The target is a PRC-barrel domain protein from Methanohalophilus.

Target sequence, possibly a single domain: MNGSAPKFLSASTIEKDKVEDLNGEDIGHIEELMIDLDFGTVAYAALSFKDKLFAVPWEALSLKEGEHRFVFHHDRSLLEESEGFDRDNWPLSNERKWLTDVYSKYGFAPYWEK

The starting design, a 74-residue minibinder with three helices: MAAARKKKAESPEELERLAREAAEEGREILRARRAGISKEEFARRFRELLSRYDFYLKAAFLKELNEEVRRERS

The predicted pose of the binder on its target:
Amino acid sequence: MNGSAPKFLSASTIEKDKVEDLNGEDIGHIEELMIDLDFGTVAYAALSFKDKLFAVPWEALSLKEGEHRFVFHHDRSLLEESEGFDRDNWPLSNERKWLTDVYSKYGFAPYWEK
Amino acid sequence: MAAARKKKAESPEELERLAREAAEEGREILRARRAGISKEEFARRFRELLSRYDFYLKAAFLKELNEEVRRERS
Repeated sequence: MNGSAPKFLSASTIEKDKVEDLNGEDIGHIEELMIDLDFGTVAYAALSFKDKLFAVPWEALSLKEGEHRFVFHHDRSLLEESEGFDRDNWPLSNERKWLTDVYSKYGFAPYWEK
Repeated sequence: MAAARKKKAESPEELERLAREAAEEGREILRARRAGISKEEFARRFRELLSRYDFYLKAAFLKELNEEVRRERS
């Protein structure tokens, strides 16, 4: 018996939209969107950076004006200092506790605690 | 039947238009979720929209849809 139904569902994108840092340098791409099924919202993106994946709150990204790409609105050191995960070892999809820590690291209030 | 082709903007004005189109359809599935469609059906509709709009649905969520959902829950 599993403990609970998934809270997050991956939604693969075909175009691996590029992501730049605040200096305009390429740092990777969006690998997957993770959708919160209870709230109907994008909870986080799995950002590919240096061959690892990182959970990034959707609010930590912005659109680059007039281009098909996103900007990561924090210093890349946040990613470099994080452990990341492999595609074969994804974060738990049936709870949000770990994501609370991610949101806190990025300075955002968790959307599910309102 | 040919597979639906992804929409792609060639100008800043078309980018905004496609993002608005994606937002409107995204709003429709969000309303349906609030009206009680199952999580599984919501996921299917979200994935279908993403397959058609891709970047533009992502843009719509960044610009307005996530904030709209979160505001309505406050």

The site on the target combines hydrophobic strand residues, including Leu33, Ile35, Leu63 and Phe70, with helical Trp58 and a loop running from Leu37 to Val42. None of these binders has been made or tested; structures and outcomes alike are computed. Residues below belong to the binder unless assigned to the target.

## Round 1

Valine in place of Ala19, arginine in place of Lys39 and tryptophan in place of Tyr56 would impair recognition of the target. True?

Prediction: Not true; recognition would improve.

The pose shifts. On helix 3, Trp56 trades tyrosine's hydrogen bond to target His68 for broader packing against the target's Leu63, His68, Arg69 and Phe70. On helix 2, Arg39 keeps the salt bridge to target Asp38 and also reaches the target's Lys7 and Ala5 backbone. Either larger side chain may help, while Val19 makes no lasting contact. All three mutations carry forward.

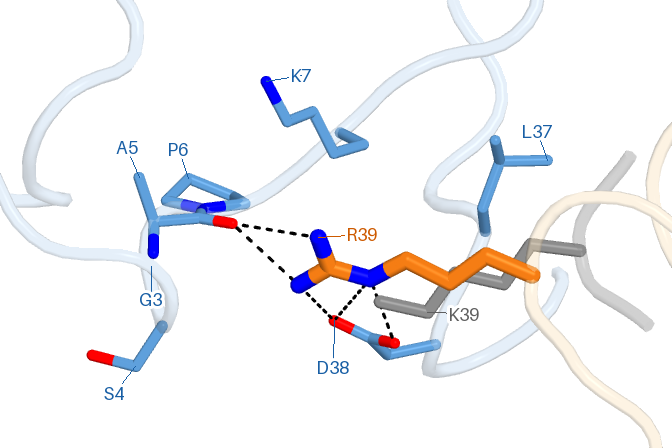
Arginine in place of Lys39 near target Ala5, Lys7 and Asp38, with the old side chain gray, the new orange and target residues blue. Throughout, dashed lines are the polar contacts of just the one model drawn; some don't hold up in repeat predictions, and the text doesn't count them.

## Round 2

Relative to the best design so far, would methionine in place of Arg34 and valine in place of Phe55 raise or lower binding?

Prediction: Lower it sharply, most likely.

Phe55 lies against the target's Thr13, Asp17, Ile30, Leu33 and Phe70, whereas valine reaches only target Thr13 and Glu15, probably leaving a hydrophobic patch uncovered. Met34 merely grazes target Asp38.

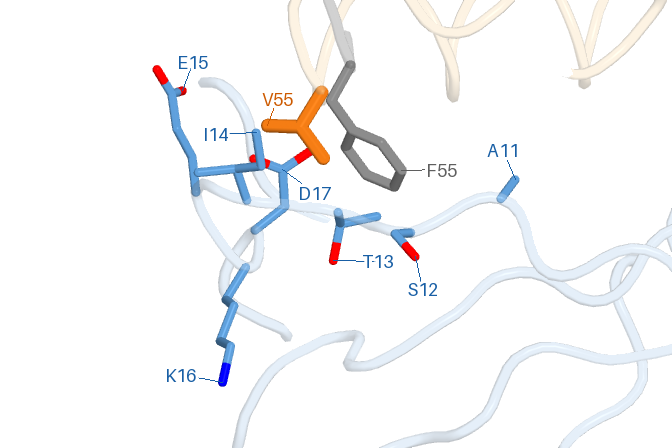
Valine in place of Phe55, near target Thr13, Glu15 and Asp17.

## Round 3

Would glutamate in place of Leu30, phenylalanine in place of Arg34 and serine in place of Arg73 make the binder better?

Prediction: Probably not; it looks far worse.

Arg73 rests on target Phe39 and hydrogen-bonds to the backbone of target Tyr111 and Trp112; serine seems too short for this. Glu30 still meets target Gly40, but brings charge to a nonpolar contact. Phe34 finds no partner.

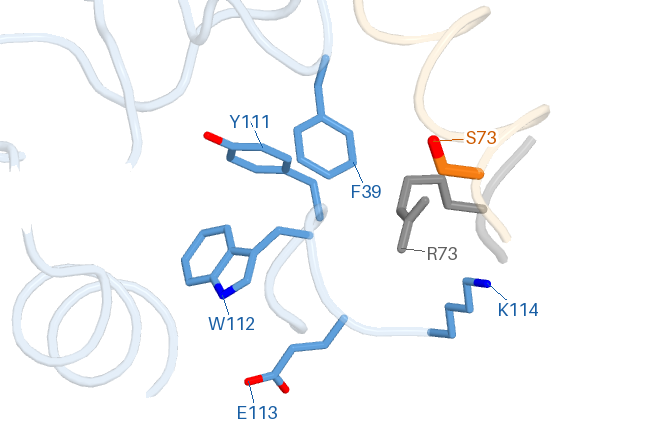
Serine in place of Arg73, near target Phe39, Tyr111 and Trp112.

## Round 4

May I ask whether glutamate in place of Arg33, isoleucine in place of Phe42 and aspartate in place of Arg73 are bad news for binding?

Prediction: Yes, very bad news.

Glu33 loses arginine's salt bridge to target Asp38 and its hydrogen bond to the target's Leu37 backbone. Ile42 leaves target Leu37 and Gly40, and Asp73 touches only target Lys114. Carboxylates cannot donate the hydrogen bonds that arginine offers, which may explain part of the drop.

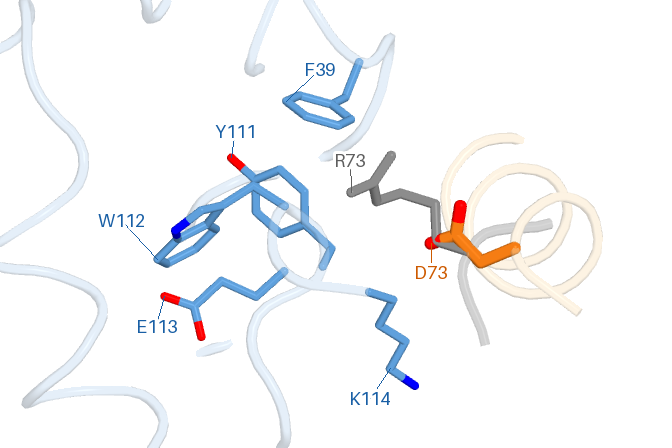
Aspartate in place of Arg73, near target Phe39 and Lys114.

## Round 5

Valine in place of Phe42, glutamine in place of Ala59 and proline in place of Ala60 would impair recognition. True?

Prediction: True, and severely.

No reliable pose emerges, so reasons are tentative. Proline may disrupt helix 3, glutamine may crowd alanine's seat against target Trp58 and Phe70, and valine lacks the ring that covers target Leu37 and Gly40.

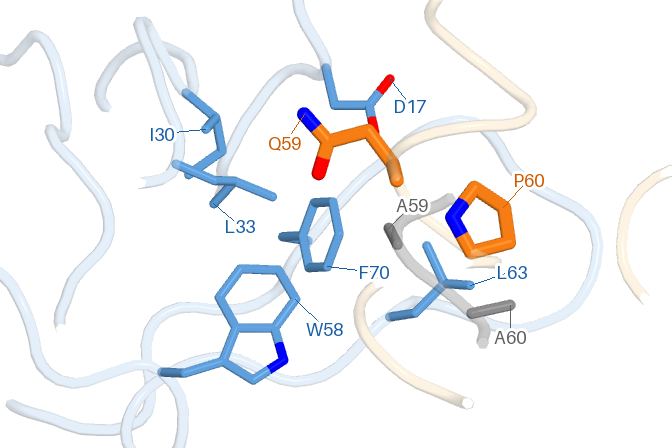
Glutamine in place of Ala59 and proline in place of Ala60, with target Trp58, Leu63 and Phe70.

## Round 6

Would alanine in place of Val19, glutamine in place of Arg39 and leucine in place of Arg70 raise or lower binding?

Prediction: Lower it, most likely.

Neutral Gln39 exchanges the salt bridge to target Asp38 for a hydrogen bond and lets go of target Ala5 and Lys7, a plausible cost. Leu70 retains target Tyr111 but cannot form the salt bridge to target Glu59. Position 19 stays outside the interface.

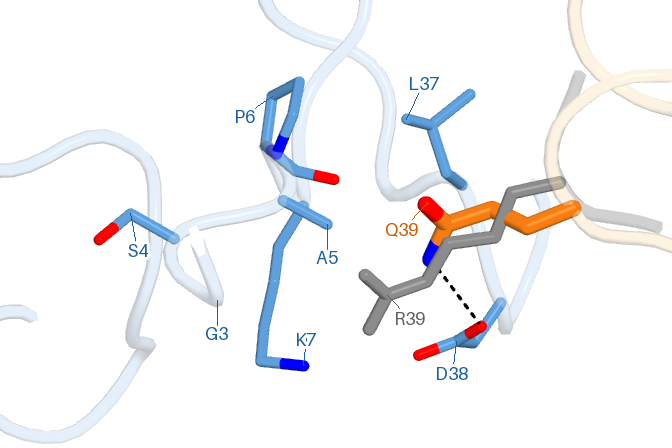
Glutamine in place of Arg39, near target Lys7, Leu37 and Asp38.

## Round 7

Would arginine in place of both Trp56 and Lys63, with tyrosine in place of Arg73, improve the binder?

Prediction: Probably not; it looks much worse.

Arg63 preserves lysine's hydrogen bonds to the backbone of target Trp58 and Leu61. The likelier trouble lies elsewhere: tryptophan's broad packing dwindles to a brush with target His68, and Tyr73 forfeits arginine's bonds to the target backbone.

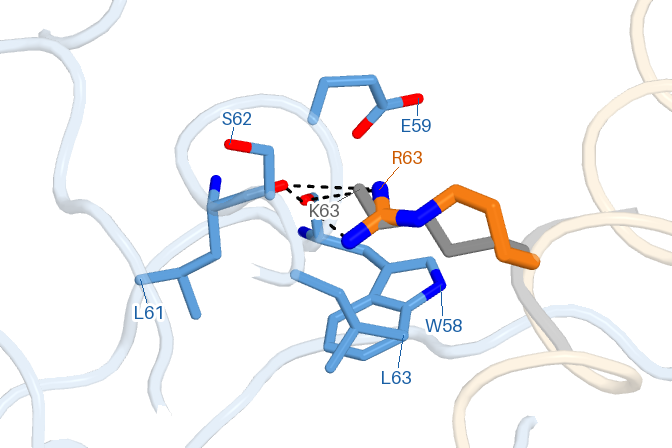
Arginine in place of Lys63, near target Trp58 and Leu61.

## Round 8

Are tyrosine in place of Ala59 and glutamine in place of Arg70 bad news for binding?

Prediction: Yes, very bad news.

Ala59 fits against target Trp58 and Phe70; tyrosine meets target Leu63 and Phe70 instead. Neighbouring Phe55 and Trp56 lose some packing, suggesting that the ring crowds this face. Gln70 also gives up the salt bridge to target Glu59.

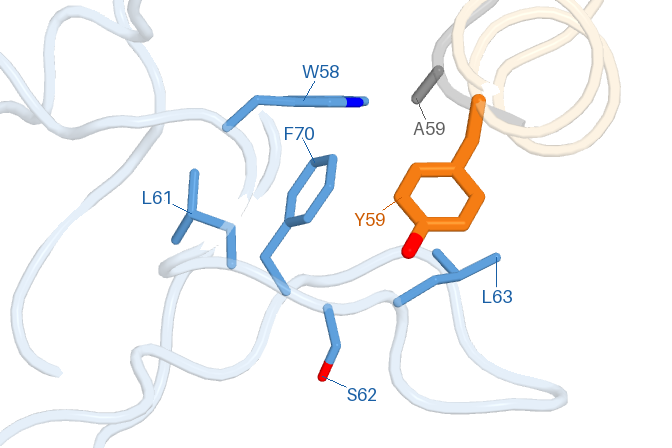
Tyrosine in place of Ala59, near target Trp58, Leu63 and Phe70.

## Round 9

Phenylalanine in place of Leu62, arginine in place of Val69 and isoleucine in place of Arg73 would impair recognition. True?

Prediction: True, recognition would be impaired.

Phe62 keeps target Ile35 and Val42 and adds target Trp58, while Arg69 gains the target's Phe39 and Tyr111 backbone. These additions may not repay the hydrogen bonds lost with Arg73, or the larger ring may fit less comfortably.

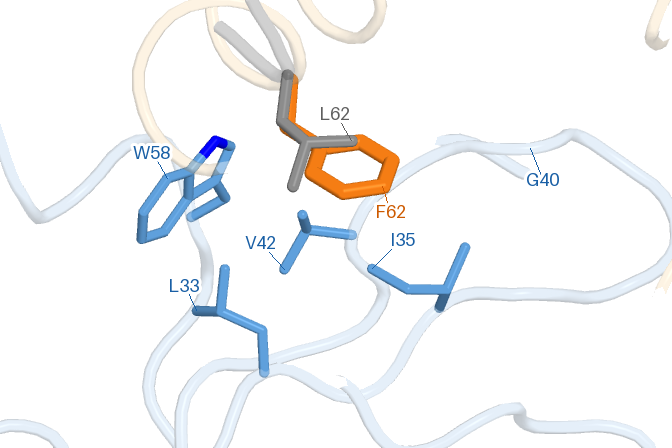
Phenylalanine in place of Leu62, near target Ile35, Val42 and Trp58.

## Round 10

Would alanine in place of Arg34, with aspartate in place of both Arg39 and Phe46, raise or lower binding?

Prediction: Lower it greatly, most likely.

This variant cannot be placed with confidence. Judging from the earlier pose, Asp39 would face the like charge of target Asp38, and Asp46 would press a charge against the target's hydrophobic Leu9 and Ile35.

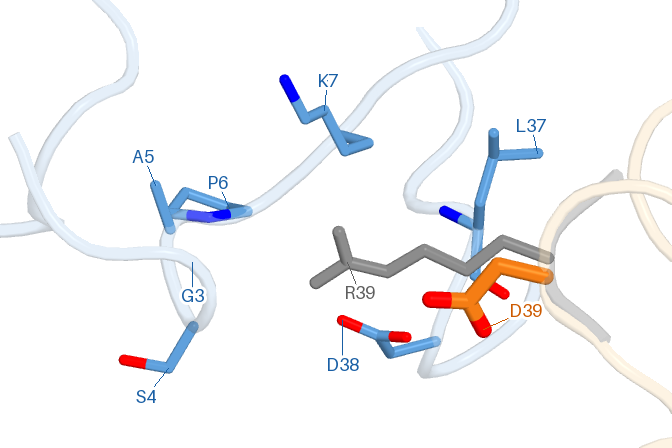
Aspartate in place of Arg39, laid onto the earlier pose near target Lys7 and Asp38.

## Round 11

Would arginine in place of Lys8, glutamine in place of Lys58 and leucine in place of Arg70 make the binder better?

Prediction: Probably, yes.

Leu70 lies against target Glu59 and Tyr111, so arginine's salt bridge appears dispensable, which points suspicion in round 6 toward the other mutations. Arg8 has no lasting contact, and Gln58 only skims target Ala11. The contacts do not single out a cause. All three mutations carry forward.

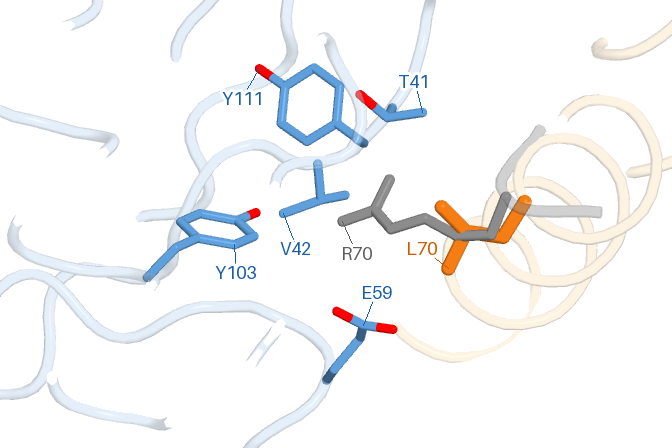
Leucine in place of Arg70, near target Glu59 and Tyr111.

## Round 12

May I ask whether histidine in place of Phe42, isoleucine in place of Val69 and alanine in place of Leu70 are bad news for binding?

Prediction: Yes, they are bad news.

His42 hydrogen-bonds to the target's Leu37 backbone, but Arg33 loses its own bond there and its salt bridge. Ile69 leaves target Thr41, and Ala70 falls short of target Glu59 and Tyr111. The new polar contact seems poor compensation.

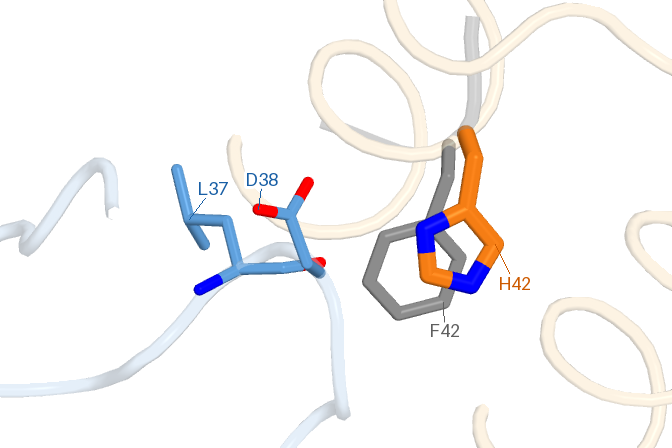
Histidine in place of Phe42 near target Leu37 and Asp38, with the old binder laid onto the new pose.

## Round 13

Methionine in place of Phe55, glycine in place of Ala59 and tryptophan in place of Val69 would impair recognition. True?

Prediction: True, and by a wide margin.

Met55 loses target Leu33. Glycine removes the methyl group resting on target Trp58 and Phe70 and may loosen the helix. Trp69 adds target Phe39, apparently too little to offset thinner central packing.

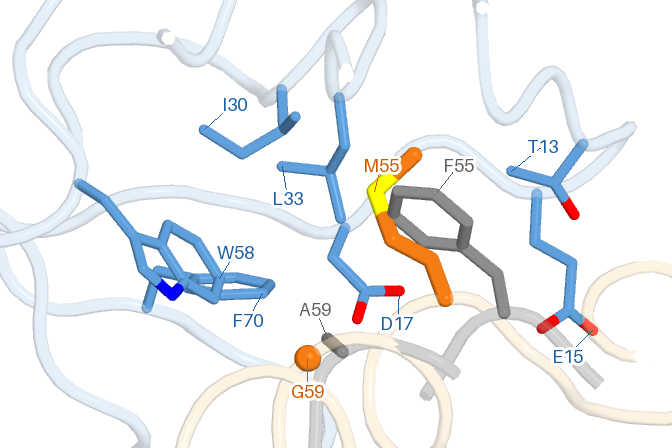
Methionine in place of Phe55 and glycine in place of Ala59, near target Leu33, Trp58 and Phe70.

## Round 14

Would glycine in place of Met1 and methionine in place of Phe46 raise or lower binding?

Prediction: Raise it, most likely.

Met46, hydrophobic but more flexible than phenylalanine, keeps target Leu9 and loses target Ile35. Position 1 has no stable contact before or after. The contacts leave this gain unexplained. Both mutations carry forward.

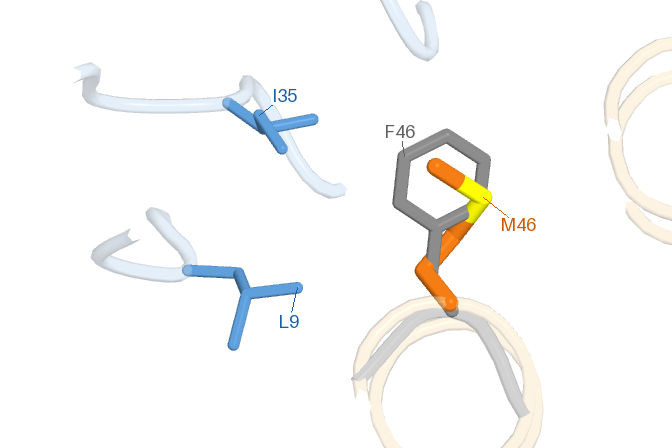
Methionine in place of Phe46, near target Leu9 and Ile35.

## Round 15

Would glutamate in place of Arg39, threonine in place of Phe42 and valine in place of Gln58 improve the binder?

Prediction: Probably not; it looks worse.

Glu39 forms a salt bridge with target Lys7 but sits near target Asp38, probably turning an attraction into repulsion. The smaller Thr42 keeps target Leu37 and loses target Gly40, while Val58 has no lasting contact.

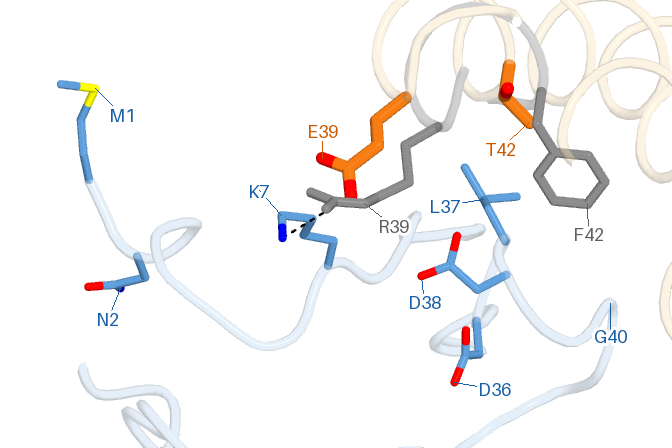
Glutamate in place of Arg39 and threonine in place of Phe42, near target Lys7, Leu37 and Asp38.

## Round 16

Are arginine in place of both Lys6 and Glu48, and valine in place of Ala23, bad news for binding?

Prediction: No, neither good nor bad.

None of these positions steadily engages the target before or after, which fits a roughly unchanged result. The mutations are not kept.

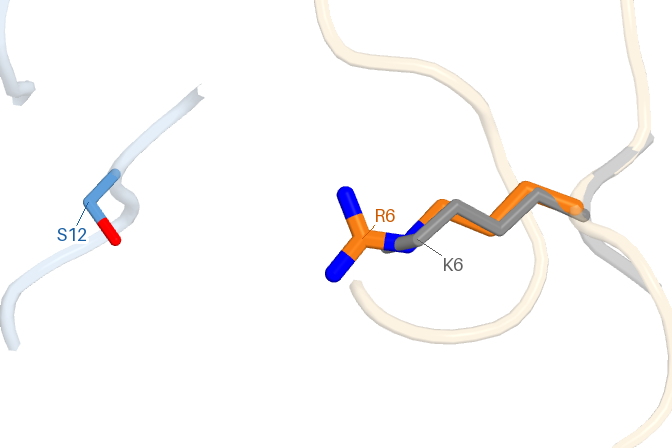
Arginine in place of Lys6, with target Ser12.

## Round 17

Asparagine in place of Arg47, tyrosine in place of Leu50 and glycine in place of Ala59 would impair recognition. True?

Prediction: True, recognition would suffer greatly.

Asn47 retains target Leu9, and Tyr50 sits more fully on target Ala11 and Ile35. As in round 13, however, Gly59 scarcely reaches the target and Trp56 loses target Phe70. This implicates glycine, though it is never tried alone.

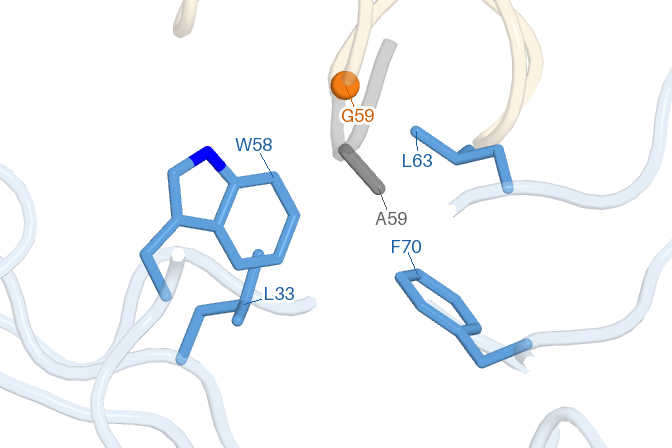
Glycine in place of Ala59, near target Trp58 and Phe70.

## Round 18

Would leucine in place of Ala3, arginine in place of Pro12 and methionine in place of Arg34 raise or lower binding?

Prediction: Lower it, most likely.

Arg12 gains a salt bridge to target Glu65, Leu3 has no steady partner, and position 34 shifts its glancing contact from target Phe39 to target Asp38. These contacts do not account for the decline.

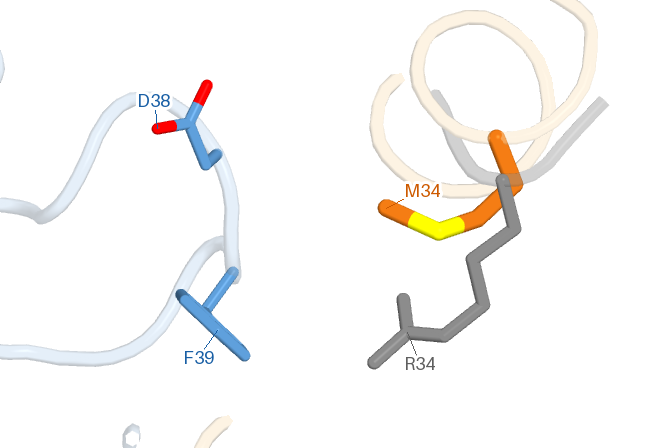
Methionine in place of Arg34, near target Asp38 and Phe39.

## What does this target want?

The best design overall comes from round 14 and combines the mutations of rounds 1, 11 and 14. It is predicted to be far better than the start, with a confidently modelled interface.

Its sequence: GAAARKKRAESPEELERLVREAAEEGREILRARRAGISREEFARRMRELLSRYDFWLQAAFLKELNEEVLRERS

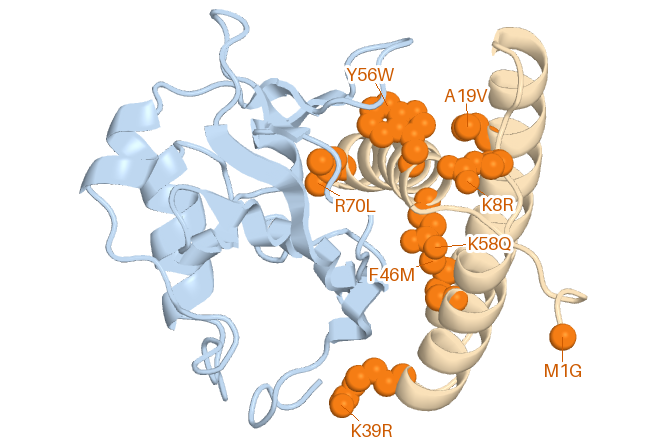
The final complex, with the target pale blue, the binder pale orange and side chains differing from the start as orange spheres.

Because mutations come in groups, individual preferences are inferred. On helix 3, the predictions favor aromatic Phe55 and Trp56 around target Phe70, small Ala59 against target Trp58, and aliphatic Leu62 on target Ile35 and Val42. Lys63, Asn66 and Arg73 supply hydrogen bonds to the target backbone, and leucine serves at position 70.

Around the target's Leu37 and Asp38, they favor positive Arg33 and Arg39 with the ring of Phe42, while hydrophobic Met46 covers target Leu9. They disfavor acids facing target Asp38 or the hydrophobic strands, smaller side chains at 42 and 55, glycine or bulk at 59, proline within helix 3, and replacement of Arg73.